# Substitutions in a minibinder against a DUF928 protein

Our target, a DUF928 domain-containing protein from Cyanophyceae: MNLVKTPAIPLSLWVGLWVGLSALSPSIALANPTDPSQADSQGAGSWRRFVEFFQREREDRSRGEPGLSRGPDVPPDDSFCIVTPGRREVVWHQQPMFVMQGQVNRMHLRPAWKDLTQPAPATLGTDSATPNADGFVTTRFGNLALEPGAEYEWLFYDTPADDLLYRLPFSIMAAGKERDQIAADLAQMETELAQQGANREAIAQAKAAYFLEKDMPADALHVLFAVANPTPDWVALQSEAIAAICSFPLGL

Our starting minibinder, 63 residues long: PLMSDRTAEEITADVQAKADAYDHEGAAEVIQEARGDPALYFELARRLLLGILREILDERERR

In silico complex, binder last:
Amino acid sequence: MNLVKTPAIPLSLWVGLWVGLSALSPSIALANPTDPSQADSQGAGSWRRFVEFFQREREDRSRGEPGLSRGPDVPPDDSFCIVTPGRREVVWHQQPMFVMQGQVNRMHLRPAWKDLTQPAPATLGTDSATPNADGFVTTRFGNLALEPGAEYEWLFYDTPADDLLYRLPFSIMAAGKERDQIAADLAQMETELAQQGANREAIAQAKAAYFLEKDMPADALHVLFAVANPTPDWVALQSEAIAAICSFPLGL
Amino acid sequence: PLMSDRTAEEITADVQAKADAYDHEGAAEVIQEARGDPALYFELARRLLLGILREILDERERR
């Protein structure tokens, strides 16, 4: 009943989706000590159970068959995890943050190979895929500015055979009214929040929520991972997002 | 019966309804059914990602 007091009627459908996921937190009011797992599964209990159940299904599938990943267009198994950007997403940021977890030999970024009568486009950037202190990889391929409206491919290569493991297509939002409106919205939001004394993490959280409302998860994740010198609490948020995504085979 | 005749929106709504009823096994079965159609599965995964991220941010805001 109290959840019905959200401000916007158009959001009632999305609140229903949301309330379903967040309703899992109240179940901690019941004493459930019988779970053999941890006592601190409170805020993550419901969606974590989805992830755990799905992980068991992945393990039950014959993981011992590396040939199941039979080409660069088939999503990887659980050998590495793509966090952002996702497959075929339209990304607003022109210097997107690329995030993954796991071990690959190297990553490439190139224009999408759309005309197969022509040679594959040349690689625009490379990255050694070296994990940071928290065990995941981030890169912007040297802050390479990508072209609005263009399509790109994020490529993953194996060690030492240098085999192409996966090819992830995505695109950059075209120049135009929608792109400009998003830029204006973000600039206004940042100005208003800064005037209210919000710090960089509070501003980033608001921008991430903005992108989620527009169904743009790659840009929400970009903002989450782009905060400079994050507090430990913000690093915990980043780690929680990676754990949720990588425990769930989203196959991005 | 229901091989790929459902949209990603319909599948997402079904998963959400089962999650609301605490039917985690039922929700997982719907997700597994979608894996038979890669395009449908990727769109379902994107929608679920949005929900997970919204929940994570909301939980942080409540703290």
């Amino acid at each position: 009943m109290n959840l019905v007091k959200t401000p916007a009627i158009p959001l009632s459908l999305w609140v229903g989706l949301w309330v379903g996921l967040s309703a899992l937190s109240p179940s901690i009011a019941l004493a459930n000590p019988t779970d053999p797992s941890q006592a601190d599964s409170q805020g993550a209990g419901s969606w974590r159970r989805f992830v755990e159940f799905f992980q068991r299904e992945r393990e039950d599938r014959s993981r011992g068959e590396p040939g199941l990943s039979r080409g660069p267009d088939v999503p990887p198994d659980d050998s590495f995890c793509i966090v952002t950007p996702g497959r075929r997403e339209v990304v607003w940021h022109q210097q997107p943050m690329f995030v993954m977890q796991g071990q690959v030999n190297r990553m490439h970024l190139r224009p999408a190979w759309k005309d197969l009568t022509q040679p594959a486009p040349a690689t625009l950037g490379t990255d050694s895929a070296t994990p940071n202190a928290d065990g995941f990889v981030t890169t912007r391929f040297g802050n390479l500015a990508l072209e609005p409206g263009a399509e790109y491919e994020w490529l993953f290569y194996d060690t030492p055979a240098d085999d192409l493991l996966y090819r992830l297509p995505f695109s950059i939002m075209a120049a135009g009214k929608e792109r400009d409106q998003i830029a204006a919205d973000l600039a206004q939001m940042e100005t208003e929040l800064a005037q209210q004394g919000a710090n960089r993490e509070a501003i980033a959280q608001a921008k991430a929520a903005y992108f989620l409302e527009k169904d743009m998860p790659a840009d929400a994740l970009h903002v989450l991972f782009a905060v400079a010198n994050p507090t430990p609490d913000w690093v915990a948020l980043q780690s929680e997002a990676i754990a949720a995504i990588c425990s769930f085979p989203l196959g991005l | 019966p229901l091989m790929s005749d459902r949209t990603a929106e319909e599948i997402t709504a079904d998963v959400q309804a089962k999650a609301d009823a605490y039917d985690h096994e039922g929700a997982a079965e719907v997700i597994q059914e979608a894996r038979g159609d890669p395009a449908l599965y990727f769109e379902l995964a994107r929608r679920l990602l949005l929900g997970i991220l919204r929940e994570i941010l909301d939980e942080r805001e409540r703290r």

Every structure and binding effect here was computed, and nothing was measured.

Let's begin with the site. The binder's third helix lay along a hydrophobic stretch of the target that included L212, P217, L221, L237 and I245, with charged residues such as R87, D215 and D233 around it. Its first two helices met an aromatic patch around target F50.

## Along the third helix

We start with Y41→T + L57→Y. Binder Y41 only grazed target P249, while L57 rested against A208 and L237 and hydrogen-bonded through its backbone to Q205. Predicted affinity was much lower, and the mutant could not be placed reliably. A bulky tyrosine may not fit where leucine sat, although either substitution could have contributed.

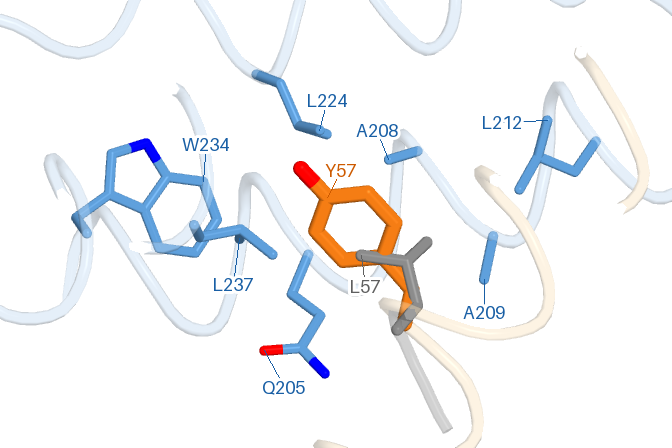
L57→Y overlaid on the earlier pose near target Q205, A208 and L237, with the old side chain gray, the new one orange and target residues blue. The close-ups each come from a single predicted structure, whose polar contacts are dashed; only those that persist from model to model count as bonds in the text.

Next came L50→T, at a leucine touching target L212, D215 and P217. Predicted affinity was higher, and this became the working design. Threonine kept the L212 contact and hydrogen-bonded to D215, and in the shifted pose binder Y41 bonded to the backbone of target L250. A small polar side chain probably suits this border between hydrophobic and acidic surface.

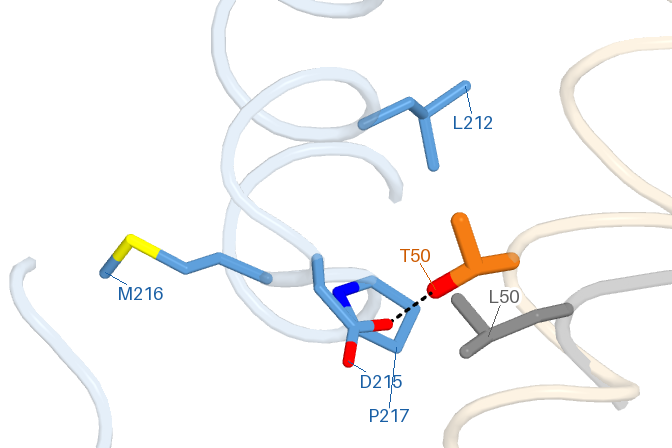
L50→T beside target L212, D215 and P217.

## The aromatic patch and the hydrophobic stretch

What about V15→E, at a first-helix valine with no lasting target contact? The mutant had much lower predicted affinity. Glutamate merely brushed target F50, while binder H24 and I31 lost F50 and A28 lost F54. The charge may have disturbed how the binder's own helices packed.

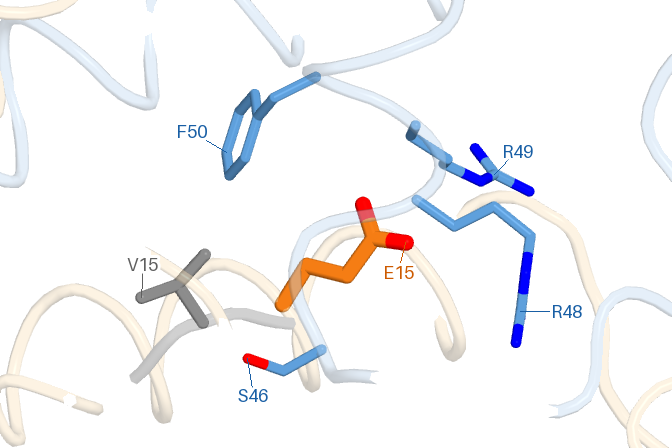
V15→E near target R49 and F50, with the old binder overlaid on the new pose.

Y22→F + L49→F paired a loop residue that made no steady contact with a third-helix leucine lying against target P217 and I245. Predicted affinity came out lower. Binder F22 stayed unengaged, F49 kept I245 but traded P217 for F248, and A45 lost target L250. Perhaps the larger ring displaced the helix, though it was not tested alone.

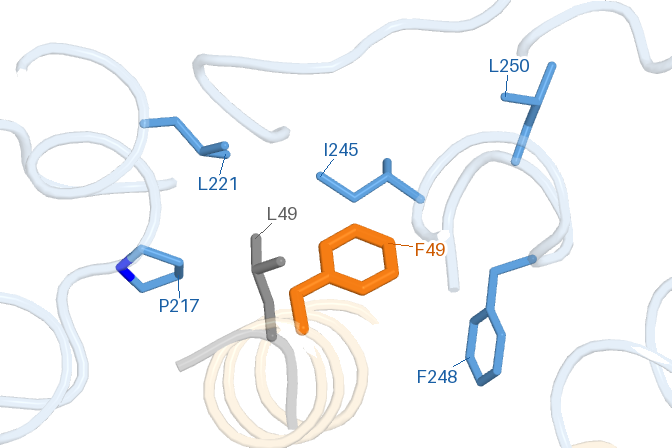
L49→F among target P217, I245, F248 and L250.

Now consider I52→L + R54→I, both on the third helix. Binder I52 touched target F248, and R54 lay against target L212 and hydrogen-bonded to its backbone. The result was far lower predicted affinity, with no trustworthy pose. Altered branching at 52 or the loss of that bond might have mattered, but the two could not be separated.

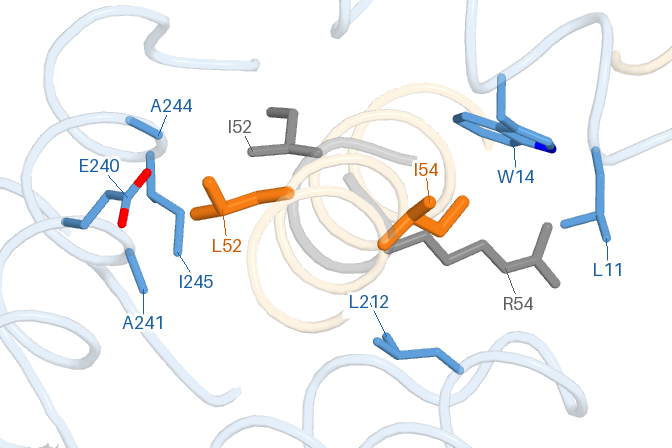
I52→L + R54→I overlaid on the earlier pose near target L212, A244 and I245.

I31→N + R54→Q changed the same arginine, along with a second-helix isoleucine that touched target F50 and F54. Here predicted affinity was lower. Binder N31 met F54 and E57 but not F50, and Q54 touched L212 without the hydrogen bond. Despite new contacts elsewhere, binder H24 and A28 also lost aromatic partners, so looser packing on that patch is one possible cause.

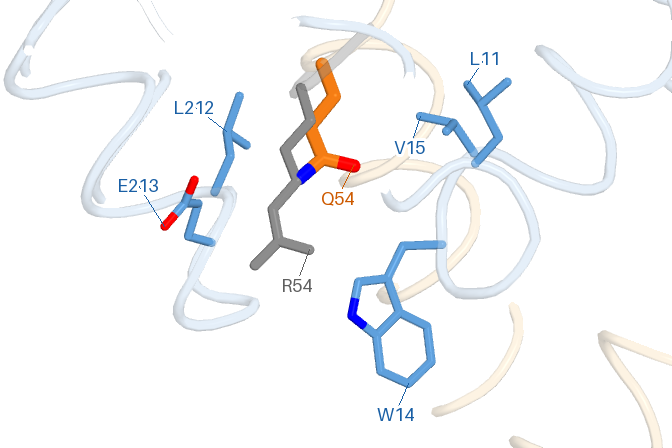
R54→Q beside target W14, L212 and E213.

## The charged edges and their neighbors

R60→N replaced an arginine near the third helix's end that hydrogen-bonded to target Q205, leaned on W234 and L237, and formed a salt bridge with D233. Predicted affinity hardly moved, so arginine stayed. Asparagine retained Q205 and L237, and new salt bridges, from binder E59 to target R48 and binder R63 to target E240, may have offset the losses.

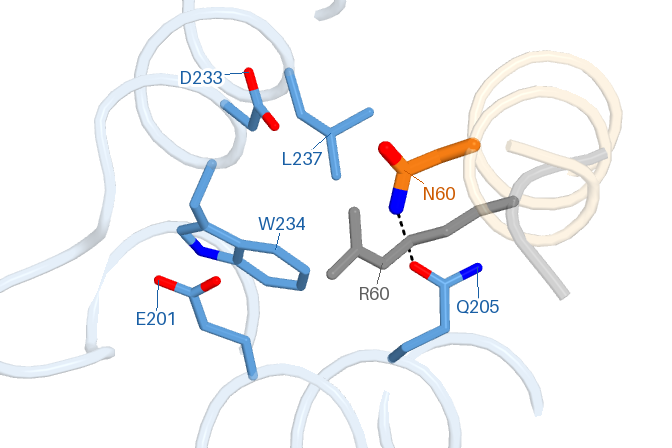
R60→N near target Q205, D233, W234 and L237.

In F42→D + R54→K, the old phenylalanine sat against target R87, early in the third helix, and the arginine still held target L212. This mutant's predicted affinity was higher, and both substitutions joined the working design. Binder D42 formed salt bridges with target R87 and R88, while K54 formed one with E213 and touched W18 and L212. Matching charges probably helped, though neither substitution can take the credit alone.

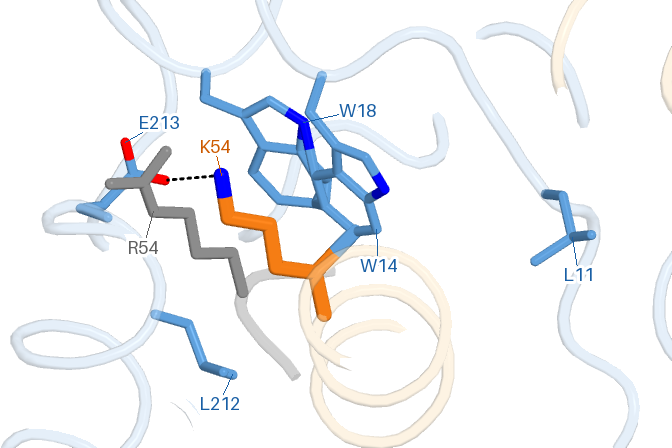
R54→K beside target W18, L212 and E213.

Back on the first helix, A19→L enlarged an alanine touching target F50. Predicted affinity was about the same, and alanine remained. Leucine reached target S46 and W47 as well as F50, a reminder that extra contact need not bring a predicted gain.

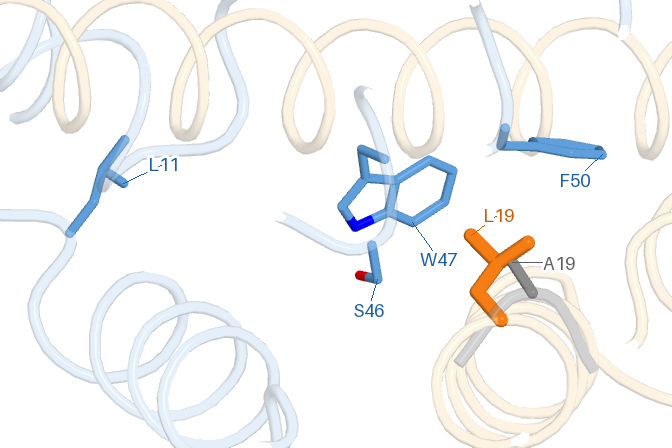
A19→L near target S46, W47 and F50.

Then came L57→E + E61→Q. Binder L57 nestled among target Q205, A208 and L237, whereas E61 scarcely reached Q205. Predicted affinity was far lower, and no dependable pose emerged. Burying a carboxylate in largely nonpolar surroundings is costly, which makes position 57 the likelier cause.

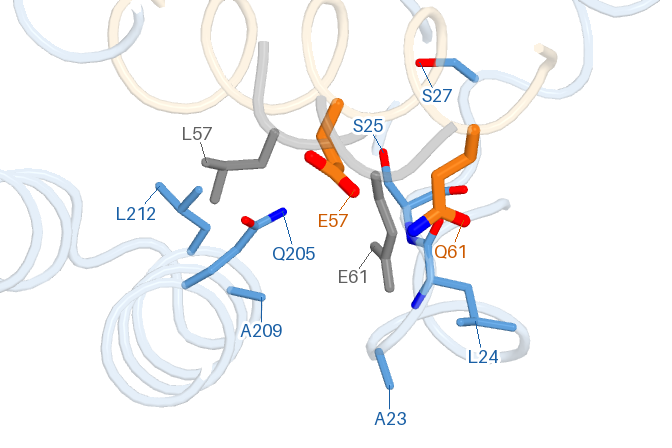
L57→E + E61→Q overlaid on the earlier pose near target Q205, A209 and L212.

R47→I exchanged a third-helix arginine that formed a salt bridge with target D215. It gave higher predicted affinity and was carried forward. Yet isoleucine only skimmed D215, and as the pose moved, binder A19 lost target F50 and binder R35 lost its bond to the backbone of target P249. The contacts do not explain this gain.

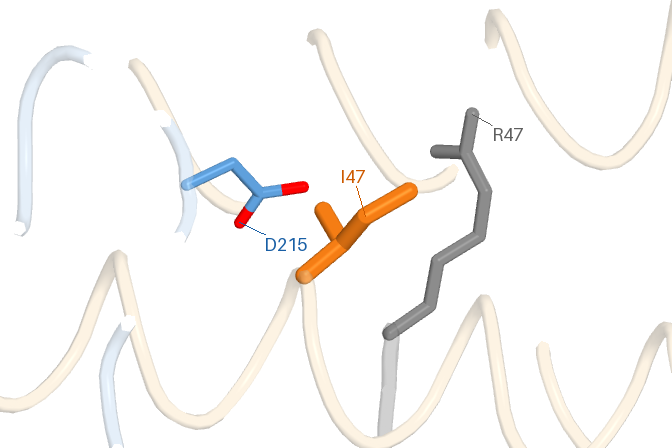
R47→I beside target D215.

I47→V then shortened that side chain, with its faint touch on target D215. Predicted affinity was essentially unchanged, and the working design kept isoleucine. Valine made equally little contact, suggesting that the extra carbon mattered little.

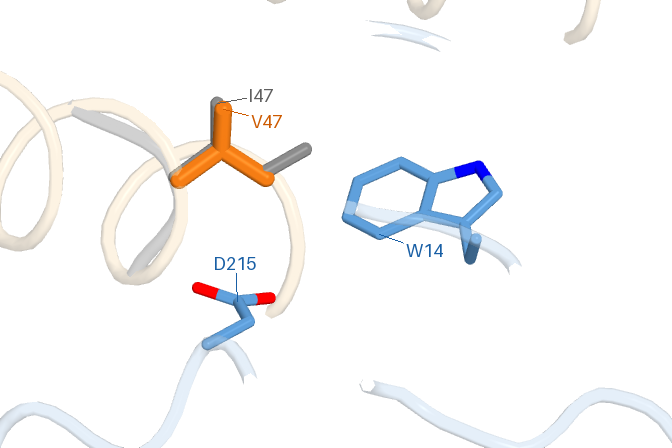
I47→V near target W14 and D215, with the old binder overlaid on the new pose.

## Around the target's C-terminal loop and L212

Take Y41→L, at a third-helix tyrosine that by then had no consistent target partner. The mutant matched the working design in predicted affinity, more or less, and was set aside. Leucine found no steady partner either, so the aromatic ring seemed dispensable in this setting.

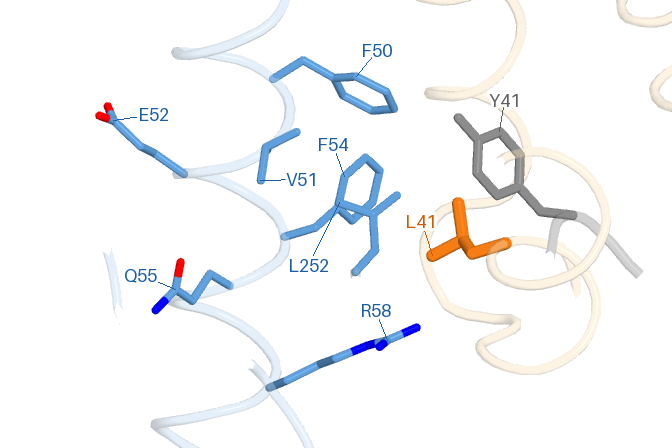
Y41→L with target F50, F54 and L252.

A28→W + A45→Y put large rings on the second and third helices, where neither alanine was in steady contact with the target. Predicted affinity was higher, and both were kept. Binder W28 settled against target F248 and P249. Y45 covered those residues and L250, hydrogen-bonding to the backbone of F248 and L250. Together, the rings probably filled space beside this loop that alanines could not span.

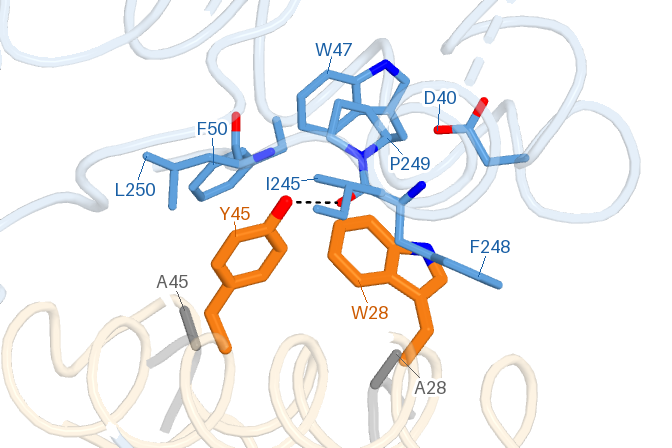
A28→W + A45→Y beside target F248, P249 and L250.

In K54→V + E61→Q, the lysine had touched target L212 and paired with E213, while the glutamate grazed Q205. Predicted affinity stayed level, and neither substitution was adopted. Valine kept L212 without the salt bridge, and Q61 still grazed Q205. Apparently that bridge was not essential. Tolerance of Q61 here also pointed toward L57→E as the trouble in the earlier pair.

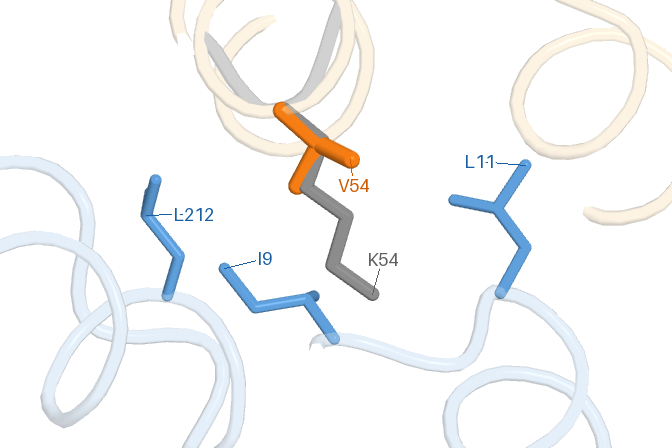
K54→V near target L11 and L212, with the old binder overlaid on the new pose.

## The whole interface

The best design overall carried A28→W + F42→D + A45→Y + R47→I + L50→T + R54→K. Its predicted affinity was much higher than the starting design's, and its interface was modelled with confidence.

Its sequence: PLMSDRTAEEITADVQAKADAYDHEGAWEVIQEARGDPALYDELYRILLTGILKEILDERERR

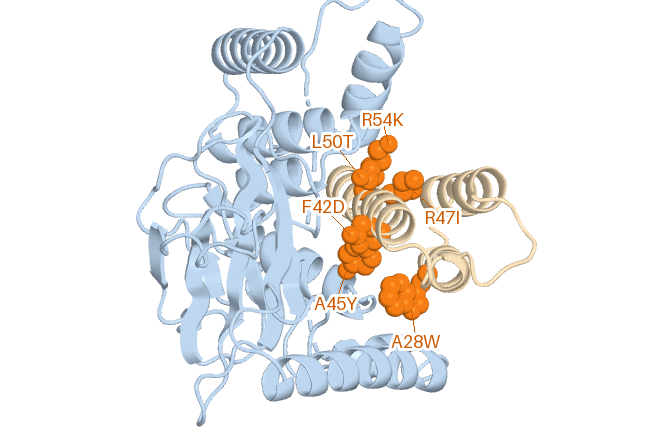
The final complex, with the target pale blue, the binder pale orange and side chains that differ from the start as orange spheres.

So what does this target want? The predictions favored an aliphatic face on the binder's third helix, with L49, I52, L53, I56 and L57 along the target's hydrophobic stretch. Around it they favored matched polar groups: threonine at 50 beside target D215 and, on the evidence of a paired substitution, aspartate at 42 facing target R87 and R88. Aromatic rings at binder 28 and 45, also tested only together, suited the target's F248–L250 loop.

Binder position 47 did better with a branched hydrophobic residue than with arginine. Position 54 accepted lysine or valine against target L212, and binder positions 19, 41 and 60 showed some latitude.

The predictions argued against glutamate at binder position 15. Less directly, since each came with a second substitution, they also argued against tyrosine or glutamate at 57, phenylalanine at 49, leucine at 52 and asparagine at 31.